Minibinder against a DUF411 domain-containing protein from Hyphomicrobiales: working through the mutants one by one

The target is a DUF411 domain-containing protein from Hyphomicrobiales.

Target sequence: MKNVQNYLHAALKAKRLTAAAVFMAGSLVITQASADPESTVTVYKTPWCGCCHLWAEAVEQAGYNVTVKDMEDLSGIKKQAGVPAELEGCHTAVMKTGGHTYVLEGHVPLEAMARLADEQPDIRGVAVAGMPMGSLGMGDDPSASYDVDVLPETPSGAPAVFMHMGEGN

Starting binder, a 64-residue minibinder and the first template: QDRSAPPLAEMRMMADYVRRRPQNRDLLEKMRPIQADWLEKTGLLDAEARERLEEYDRLIEENA

This is the structural model for those sequences.
């Protein structure tokens, strides 16, 4: 009678040892977390720009590797990036992703950045002109409606829309 | 380029936005230290700049 109880306890211990092997398999899950994107974003903003800071913070929280460079005058960076006056936003950023470099002008939404990273289009970058209320870093506004425009590689006669955010109601 | 204290236009615009959309008062809470610290460090915290920060404080408190 006592020998049967000893076999049952040994069998339960063996099942618990099998569960301990599951803990070793859980260590492999940690290595899957290292699949973070290698995308980097350098943000050029004025030191006093609050909404630019919030934009950069949101981009970093989304998983991008963000570096911020404060400058009191962005005109040189915007000229070098090829940003036309009608498409200027508050800040200028440069995203490097998958071997491509994209200009991100102004409050570019995370959706546009993800599409650039996924599709890798042959364009200079994208822009959100001005500071649309409810854009990324500009609060929550269910009525927000604005375009993300293409920054072309060469001059073109027609403006191009990369994507539209919102429906206008 | 504007020769007056540079953040004042943004501060007025954001105060107007939060008056129309009071649920966004947390934007002012986050932006205030950035703008105030810069104004203090540069010596540009004049009467107008102080009024813009006080307006932020009123909007934050009224909408809490």
């Amino acid at each position: 009678m006592k020998n049967v109880q000893n076999y049952l306890h040994a069998a339960l211990k063996a099942k618990r040892l099998t569960a301990a092997a599951v803990f070793m398999a859980g260590s492999l899950v940690i290595t899957q977390a290292s699949a973070d994107p290698e995308s980097t974003v350098t943000v050029y903003k004025t030191p006093w720009c609050g909404c630019c800071h919030l934009w950069a913070e949101a981009v970093e929280q989304a998983g991008y590797n963000v570096t911020v460079k404060d400058m009191e005058d962005l005109s040189g960076i915007k000229k070098q990036a090829g940003v036309p006056a009608e498409l200027e936003g508050c800040h200028t950023a440069v995203m490097k992703t998958g071997g491509h470099t994209y200009v991100l002008e102004g409050h570019v939404p995370l959706e546009a950045m993800a599409r650039l990273a996924d599709e890798q289009p042959d364009i200079r970058g994208v822009a959100v002109a001005g500071m649309p209320m409810g854009s990324l870093g500009m609060g929550d506004d269910p009525s927000a409606s604005y375009d993300v425009d293409v920054l072309p590689e060469t001059p073109s006669g027609a403006p191009a829309v990369f994507m539209h955010m919102g429906e206008g109601n | 380029q504007d020769r007056s204290a540079p953040p004042l236009a943004e501060m007025r615009m954001m105060a107007d936005y939060v008056r129309r959309r009071p649920q966004n008062r947390d934007l002012l809470e986050k932006m205030r230290p950035i703008q105030a610290d810069w104004l203090e460090k540069t010596g540009l915290l004049d009467a107008e700049a102080r009024e813009r920060l006080e307006e932020y404080d009123r909007l934050i408190e009224e909408n809490a």

Nothing here has been measured: the structures and the binding effects are all model predictions, so please don't read them as experimental results.

The first mutant is P6E+P7Y+E10F, all on the binder's helix 1. In the template, P6 and P7 both pack on the target's W48, and E10 hydrogen-bonds to the backbone of G50 and C51. The P6E+P7Y+E10F variant's predicted affinity for the target decreases greatly, so the template stays. The model doesn't settle on a pose, so there are no new contacts to read. One likely factor is that phenylalanine's side chain can't make the hydrogen bonds E10 made, though the three changes came together.

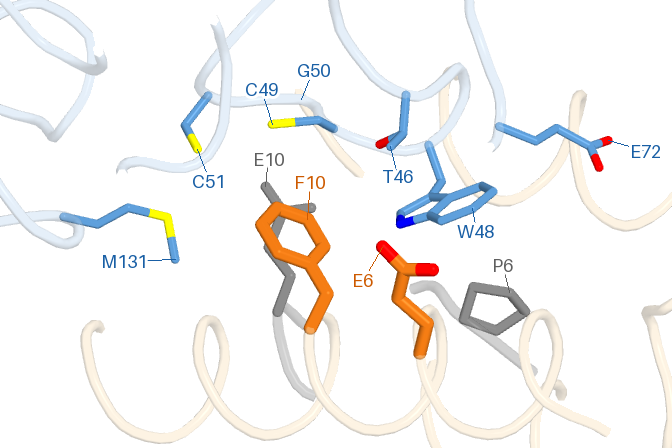
Close-up of P6E and E10F near the target's W48, G50, C51 and M131, with the old side chains in gray, the new ones in orange and the target's residues in blue. These views use one predicted model apiece and draw its polar contacts as dashes; some don't hold up in repeat predictions, and the text doesn't count them.

Next is M13Q+R21N+R32F. M13 (helix 1) packs on the target's M131 and M133, R21 (loop) forms a salt bridge with D141, and R32 (helix 2) has no steady contact. The predicted grip of this mutant on the target loosens a great deal, and the template is kept. Again no reliable pose comes out. M13Q probably hurts, since it puts a polar side chain where a greasy one sat against two methionines.

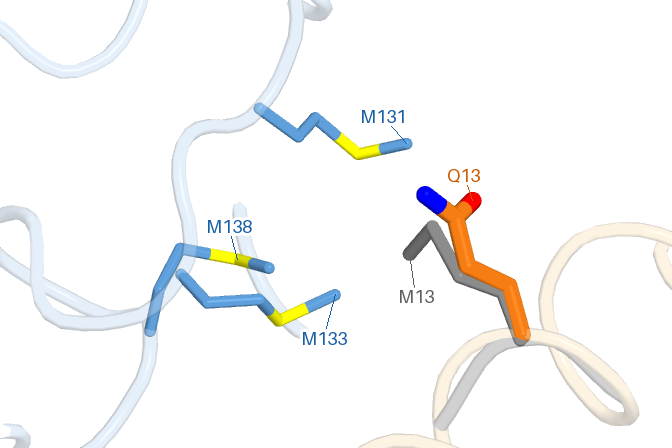
Close-up of M13Q, laid onto the earlier design's pose, with the target's M131, M133 and M138.

Now R21N+K30F. R21 is the salt-bridge partner of the target's D141, and K30, on helix 2, packs on L54. The binder is altered by R21N+K30F, and its grip on the target is thereby much loosened, as modelled. The template is unchanged. With no dependable pose, the contacts can't say which change matters more. Losing two positive charges may play a part, but that is a guess.

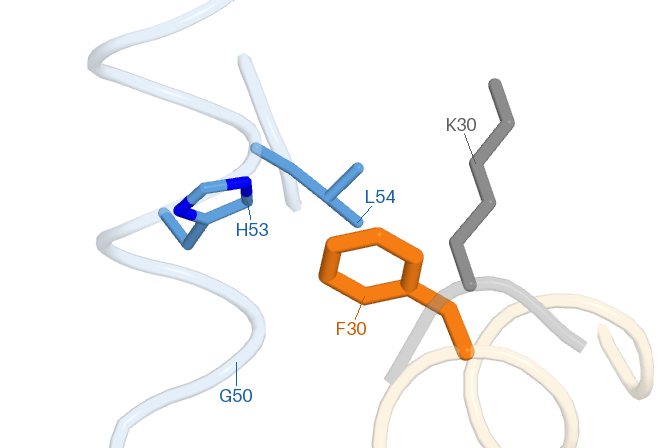
Close-up of K30F with the target's G50, H53 and L54.

R21S+K30Q+W38K takes the same two positions and adds W38, a helix 2 residue that packs on the target's P47 and W48. Relative to the template, this mutant seems to strongly disfavor complex formation in the prediction, so it is dropped. The pose is unresolved. W38K likely contributes, because a charged, flexible lysine replaces a large aromatic ring that sat against a proline and a tryptophan.

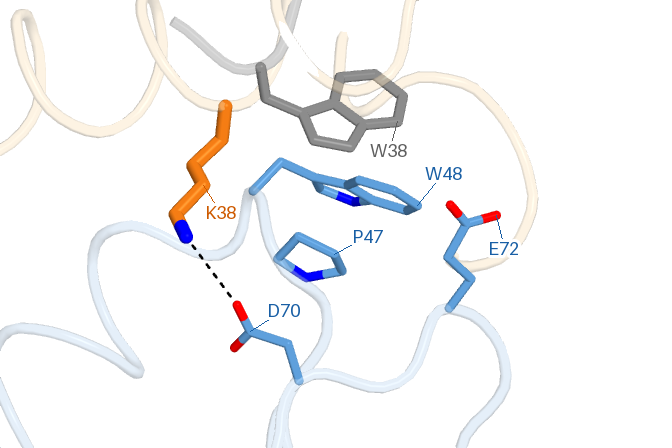
Close-up of W38K with the target's P47, W48, D70 and E72.

Q23E+K30F+W38F keeps an aromatic at 38. Q23 (loop) only grazes the target's D140, while K30 packs on L54 and W38 on P47 and W48. On this prediction, Q23E+K30F+W38F would make binding much weaker, and the template stands. No trustworthy pose emerges. Phenylalanine is smaller than tryptophan, so it may cover less of P47 and W48, but K30F is in the mix too.

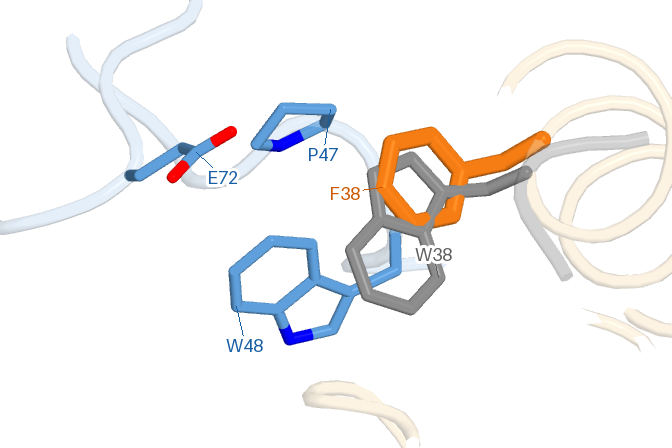
Close-up of W38F with the target's P47, W48 and E72.

In E10L+Y17H+Q23N, E10 holds the backbone of the target's G50 and C51. Y17 (helix 1) packs on M133 and hydrogen-bonds to the backbone of M138, and Q23 lightly touches D140. The variant's predicted affinity for the target decreases, though less drastically than in the mutants above. The template remains. Here the pose is readable: L10 packs on W48, C49, C51 and M131, and H17 still packs on M133, but both residues' hydrogen bonds are gone. More greasy contact at 10 apparently doesn't make up for that.

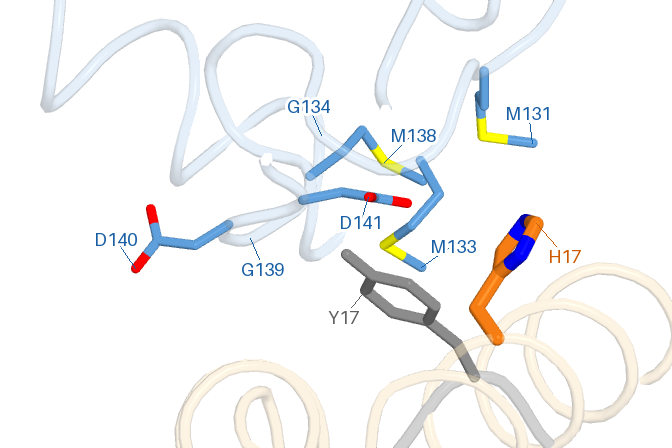
Close-up of Y17H with the target's M131, M133, M138, D140 and D141.

E10Q+R21N+M31H changes E10 (hydrogen bonds to the backbone of the target's G50 and C51), R21 (salt bridge with D141) and M31, a helix 2 residue packing on G50 and L54. The grip of this mutant on the target tightens, according to the model, so it becomes the new template. Q10 keeps a hydrogen bond to the backbone of G50 and also packs on W48 and C49. H31 packs on G50 and C51 and bonds to the backbone of C51. N21 touches nothing steadily, so the lost salt bridge looks affordable in this company. The likely gain is from polar side chains that pack and hydrogen-bond at once.

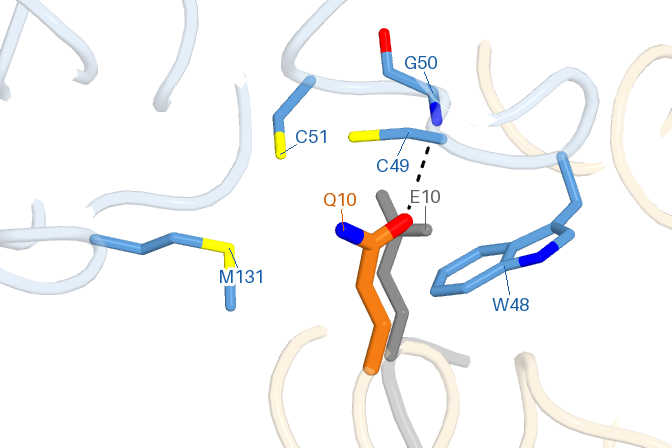
Close-up of E10Q with the target's W48, C49, G50, C51 and M131.

From that template comes P6E+H31Q+D37E. P6 packs on the target's W48, H31 packs on G50 and C51 and bonds to the backbone of C51, and D37 (helix 2) has no steady contact. The binder is altered by these three changes, and its predicted grip on the target is thereby tightened. This is the new template. E6 still packs on W48, and Q31 repeats what H31 did. Elsewhere W38 gains a hydrogen bond to E72 and M14 packs on C51, while Q10 loses its bond to G50 and its packing on C49. The contacts don't single out one change as the cause.

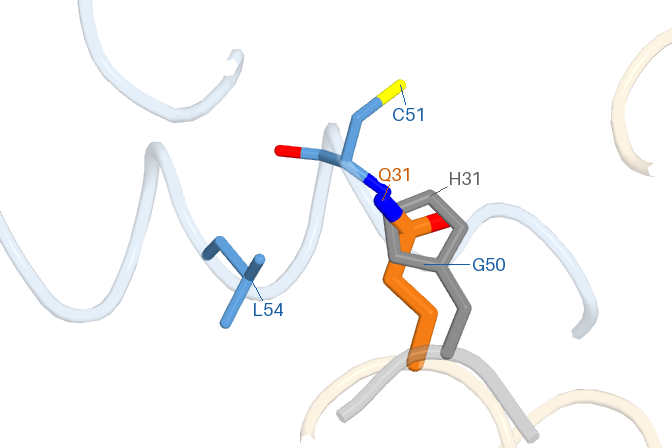
Close-up of H31Q with the target's G50, C51 and L54.

V18I+Q35F is next. V18 (helix 1) has no steady contact, and Q35 (helix 2) only brushes the target's W48 and G50. Relative to the template, the mutant seems to strongly disfavor complex formation with the target, as predicted, and it is not kept. F35 does pack on W48, but Q31's bond to the backbone of C51, W38's bond to E72 and M14's packing on C51 all vanish. Perhaps the bulky ring disturbs its neighbors.

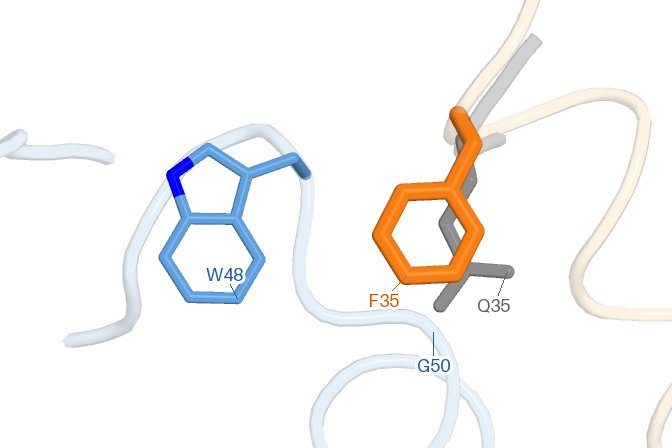
Close-up of Q35F with the target's W48 and G50.

R3K+P7H+I34V touches three contact residues: R3 (loop) has a salt bridge with the target's E72, P7 packs on W48, and I34 (helix 2) packs on W48, G50 and H53. On this prediction, R3K+P7H+I34V would make binding much weaker, so the template holds. The pose is not resolved. Valine is smaller than isoleucine and may fill the space less well, but the other two changes could matter as much.

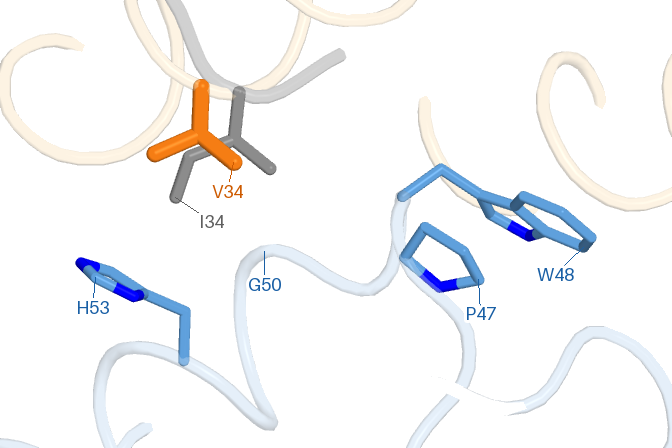
Close-up of I34V with the target's P47, W48, G50 and H53.

R3Q+Q10W again removes the arginine that pairs with the target's E72, and it swaps Q10, which packs on W48. The variant's predicted affinity for the target decreases greatly, and the template stays put. W10 reaches W48, C49, C51, C90 and M131, a broader set than before. Q3, however, has no steady contact, as expected once the charge is gone, and M14 leaves C51 and M138. More contacts at one position clearly don't guarantee a better prediction.

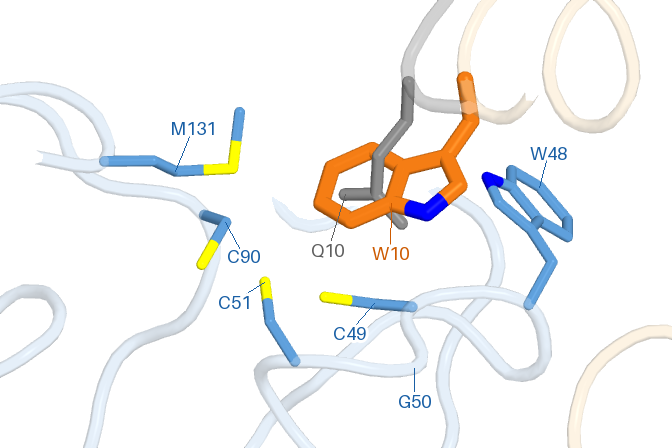
Close-up of Q10W with the target's W48, C49, G50, C51, C90 and M131.

In E6K+M13N+Q35E, E6 packs on the target's W48, M13 on M131 and M133, and Q35 only grazes W48 and G50. The predicted grip of this mutant loosens a great deal, leaving the template as it was. The binder shifts, and none of the three new residues holds a steady contact. N13 is short and polar, so it is a likely poor stand-in for methionine beside M131 and M133.

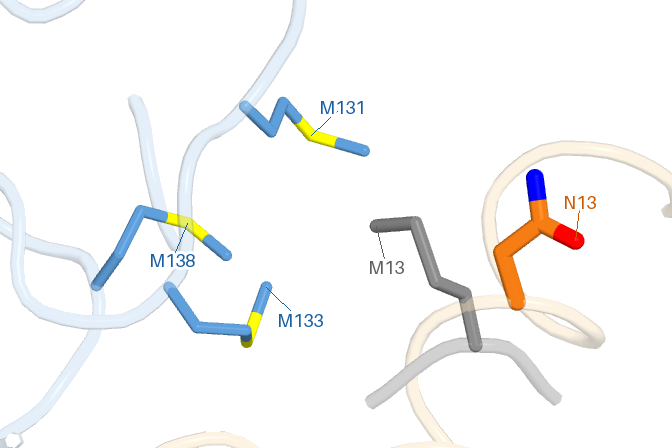
Close-up of M13N with the target's M131, M133 and M138.

E6I+Y17G+L27Y alters E6 (on the target's W48), Y17 (on M133) and L27, a helix 2 residue packing on M138. The binder is altered at all three, and its modelled grip on the target is thereby much loosened. The template is retained. There is no confident placement to inspect. Y17G probably costs something, as glycine has no side chain to pack on M133.

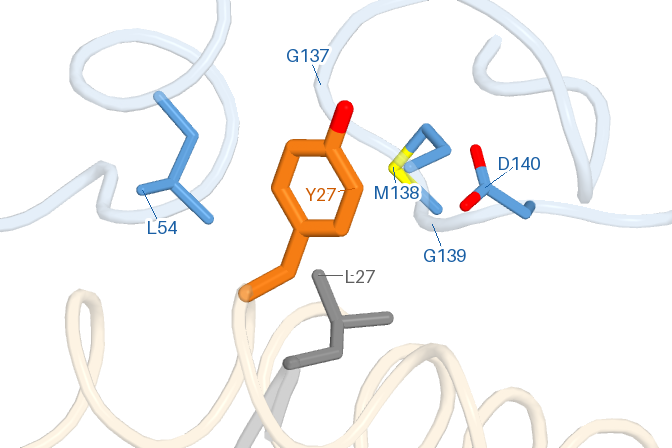
Close-up of L27Y with the target's L54, G137, M138, G139 and D140.

Y17F+Q23E makes a smaller change at 17, where the tyrosine packs on the target's M133. Q23 barely meets D140. Relative to the template, Y17F+Q23E seems to favor complex formation with the target in the prediction, and it becomes the new template. F17 packs on M133 and now D141, Q10 regains its bond to the backbone of G50, and L27 adds packing on G139. E23 touches nothing steadily. A plausible reason is that phenylalanine, without tyrosine's polar hydroxyl, suits the spot beside M133.

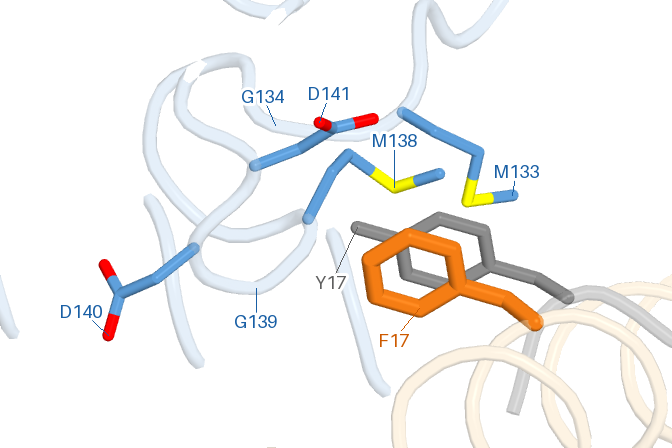
Close-up of Y17F with the target's M133, M138, G139, D140 and D141.

E6V+M14S+F17Y puts the tyrosine back. E6 packs on the target's W48, M14 (helix 1) on C51 and M138, and F17 on M133 and D141. On this prediction, E6V+M14S+F17Y would make binding much weaker, so it is set aside. The pose is lost. Tyrosine was tolerated here earlier, so M14S is a reasonable suspect: serine is small and polar where methionine packed.

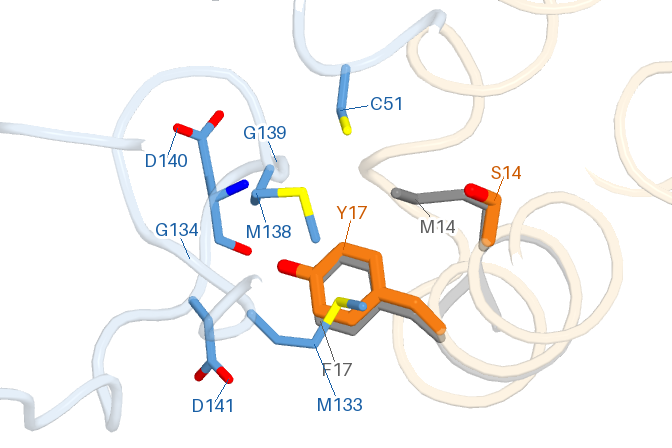
Close-up of M14S and F17Y, laid onto the earlier design's pose, with the target's C51, M133, M138 and D141.

P7L+F17L+I34Q changes P7 (on the target's W48), F17 (on M133 and D141) and I34 (on W48, G50 and H53). The variant's predicted affinity for the target decreases greatly, and the template carries on. The binder moves: L17 packs on C51 and M138 instead, while L7 and Q34 make only slight contact. R3's salt bridge with E72 and Q10's packing on W48 disappear. Q34 probably hurts, being polar where a greasy side chain was packed.

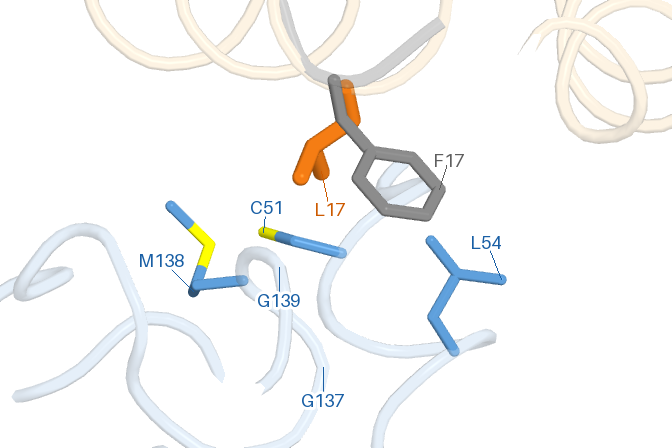
Close-up of F17L, with the old binder laid onto the new pose, and the target's C51, L54, M138 and G139.

With Q10H+L27M, Q10 starts out packing on the target's W48 and bonded to the backbone of G50, and L27 packs on M138 and G139. The predicted grip of the mutant on the target loosens, plainly but not drastically, so the template stays. H10 packs on W48 and C51 without the G50 bond, and M27 keeps M138 only. Q31 also loses its bond to C51. Fewer hydrogen bonds to the target's backbone may explain the drop.

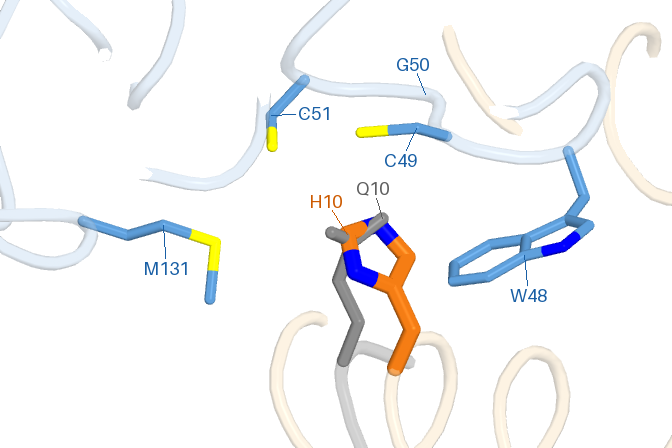
Close-up of Q10H with the target's W48, C49, G50, C51 and M131.

Q10Y+L27V+K30F revisits both of those positions plus K30, which packs on the target's L54. The binder is altered by the three changes, and its predicted grip on the target is thereby much loosened. The template is kept. Y10 packs on W48, C49, C51 and M131 but lacks the G50 bond, V27 scarcely meets M138, and F30 still packs on L54. Valine's smaller size likely explains the thin contact at 27.

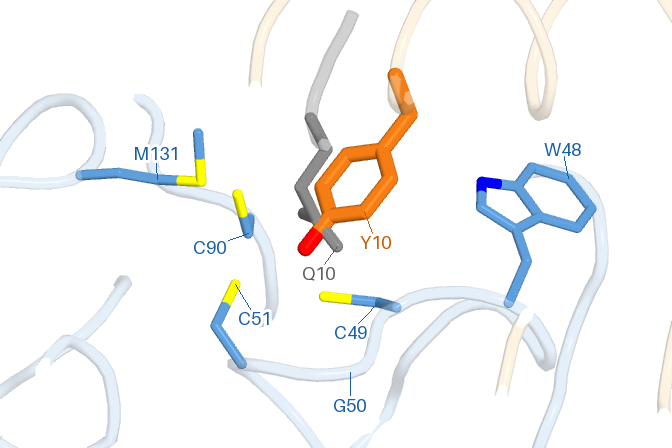
Close-up of Q10Y with the target's W48, C49, G50, C51, C90 and M131.

M14S+L27I pairs M14, which packs on the target's C51 and M138, with L27, which packs on M138 and G139. Relative to the template, it seems to strongly disfavor complex formation, again as a prediction, and the template is unchanged. No pose can be trusted. Serine's small, polar side chain is the likelier problem, since isoleucine is as greasy as leucine.

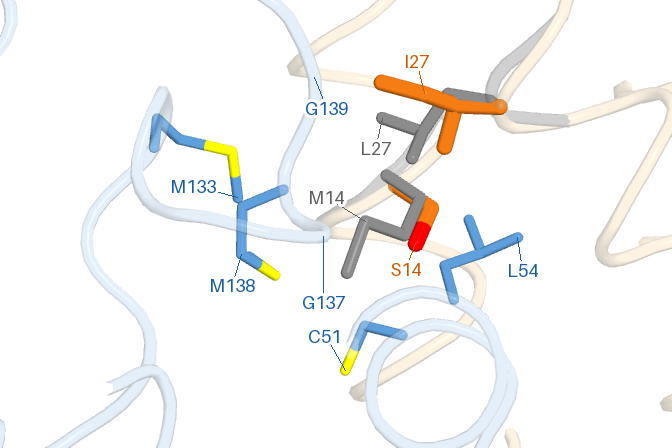
Close-up of M14S and L27I, laid onto the earlier design's pose, with the target's C51, M133, M138 and G139.

The overall best is therefore the Y17F+Q23E mutant, which carries P6E, E10Q, Y17F, R21N, Q23E, M31Q and D37E relative to the start and is predicted to bind far better than it.

Final design: QDRSAEPLAQMRMMADFVRRNPENRDLLEKQRPIQAEWLEKTGLLDAEARERLEEYDRLIEENA

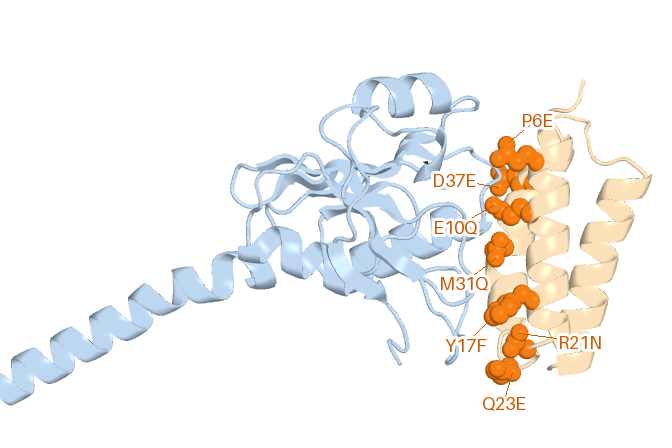
The whole final complex, with the target in pale blue, the binder in pale orange and the side chains that differ from the start as orange spheres.

So what does this target want from a binder? Every mutant combined changes, so these are leanings, not rules. The predictions favor a greasy and aromatic surface around the target's W48: W38 and I34 kept as they are, with P7 beside them. They favor methionine at 13 and 14, facing M131, M133, C51 and M138, and leucine at 27; no replacement tried at these positions came out ahead. At 17, phenylalanine is in the best design, while histidine, glycine and leucine all sit in weaker mutants.

At 10 and 31, glutamine looks best: uncharged, polar and able to bond to the target's backbone at G50 and C51. Larger or greasier residues at 10 gained packing but never a better prediction. Keep R3 for its salt bridge with E72, and keep K30, though the contacts don't explain why K30 matters. R21 seems dispensable, since the best design has asparagine there. Avoid polar swaps at 13, 14 and 34, and avoid adding bulk at 10 or 35 just to collect contacts.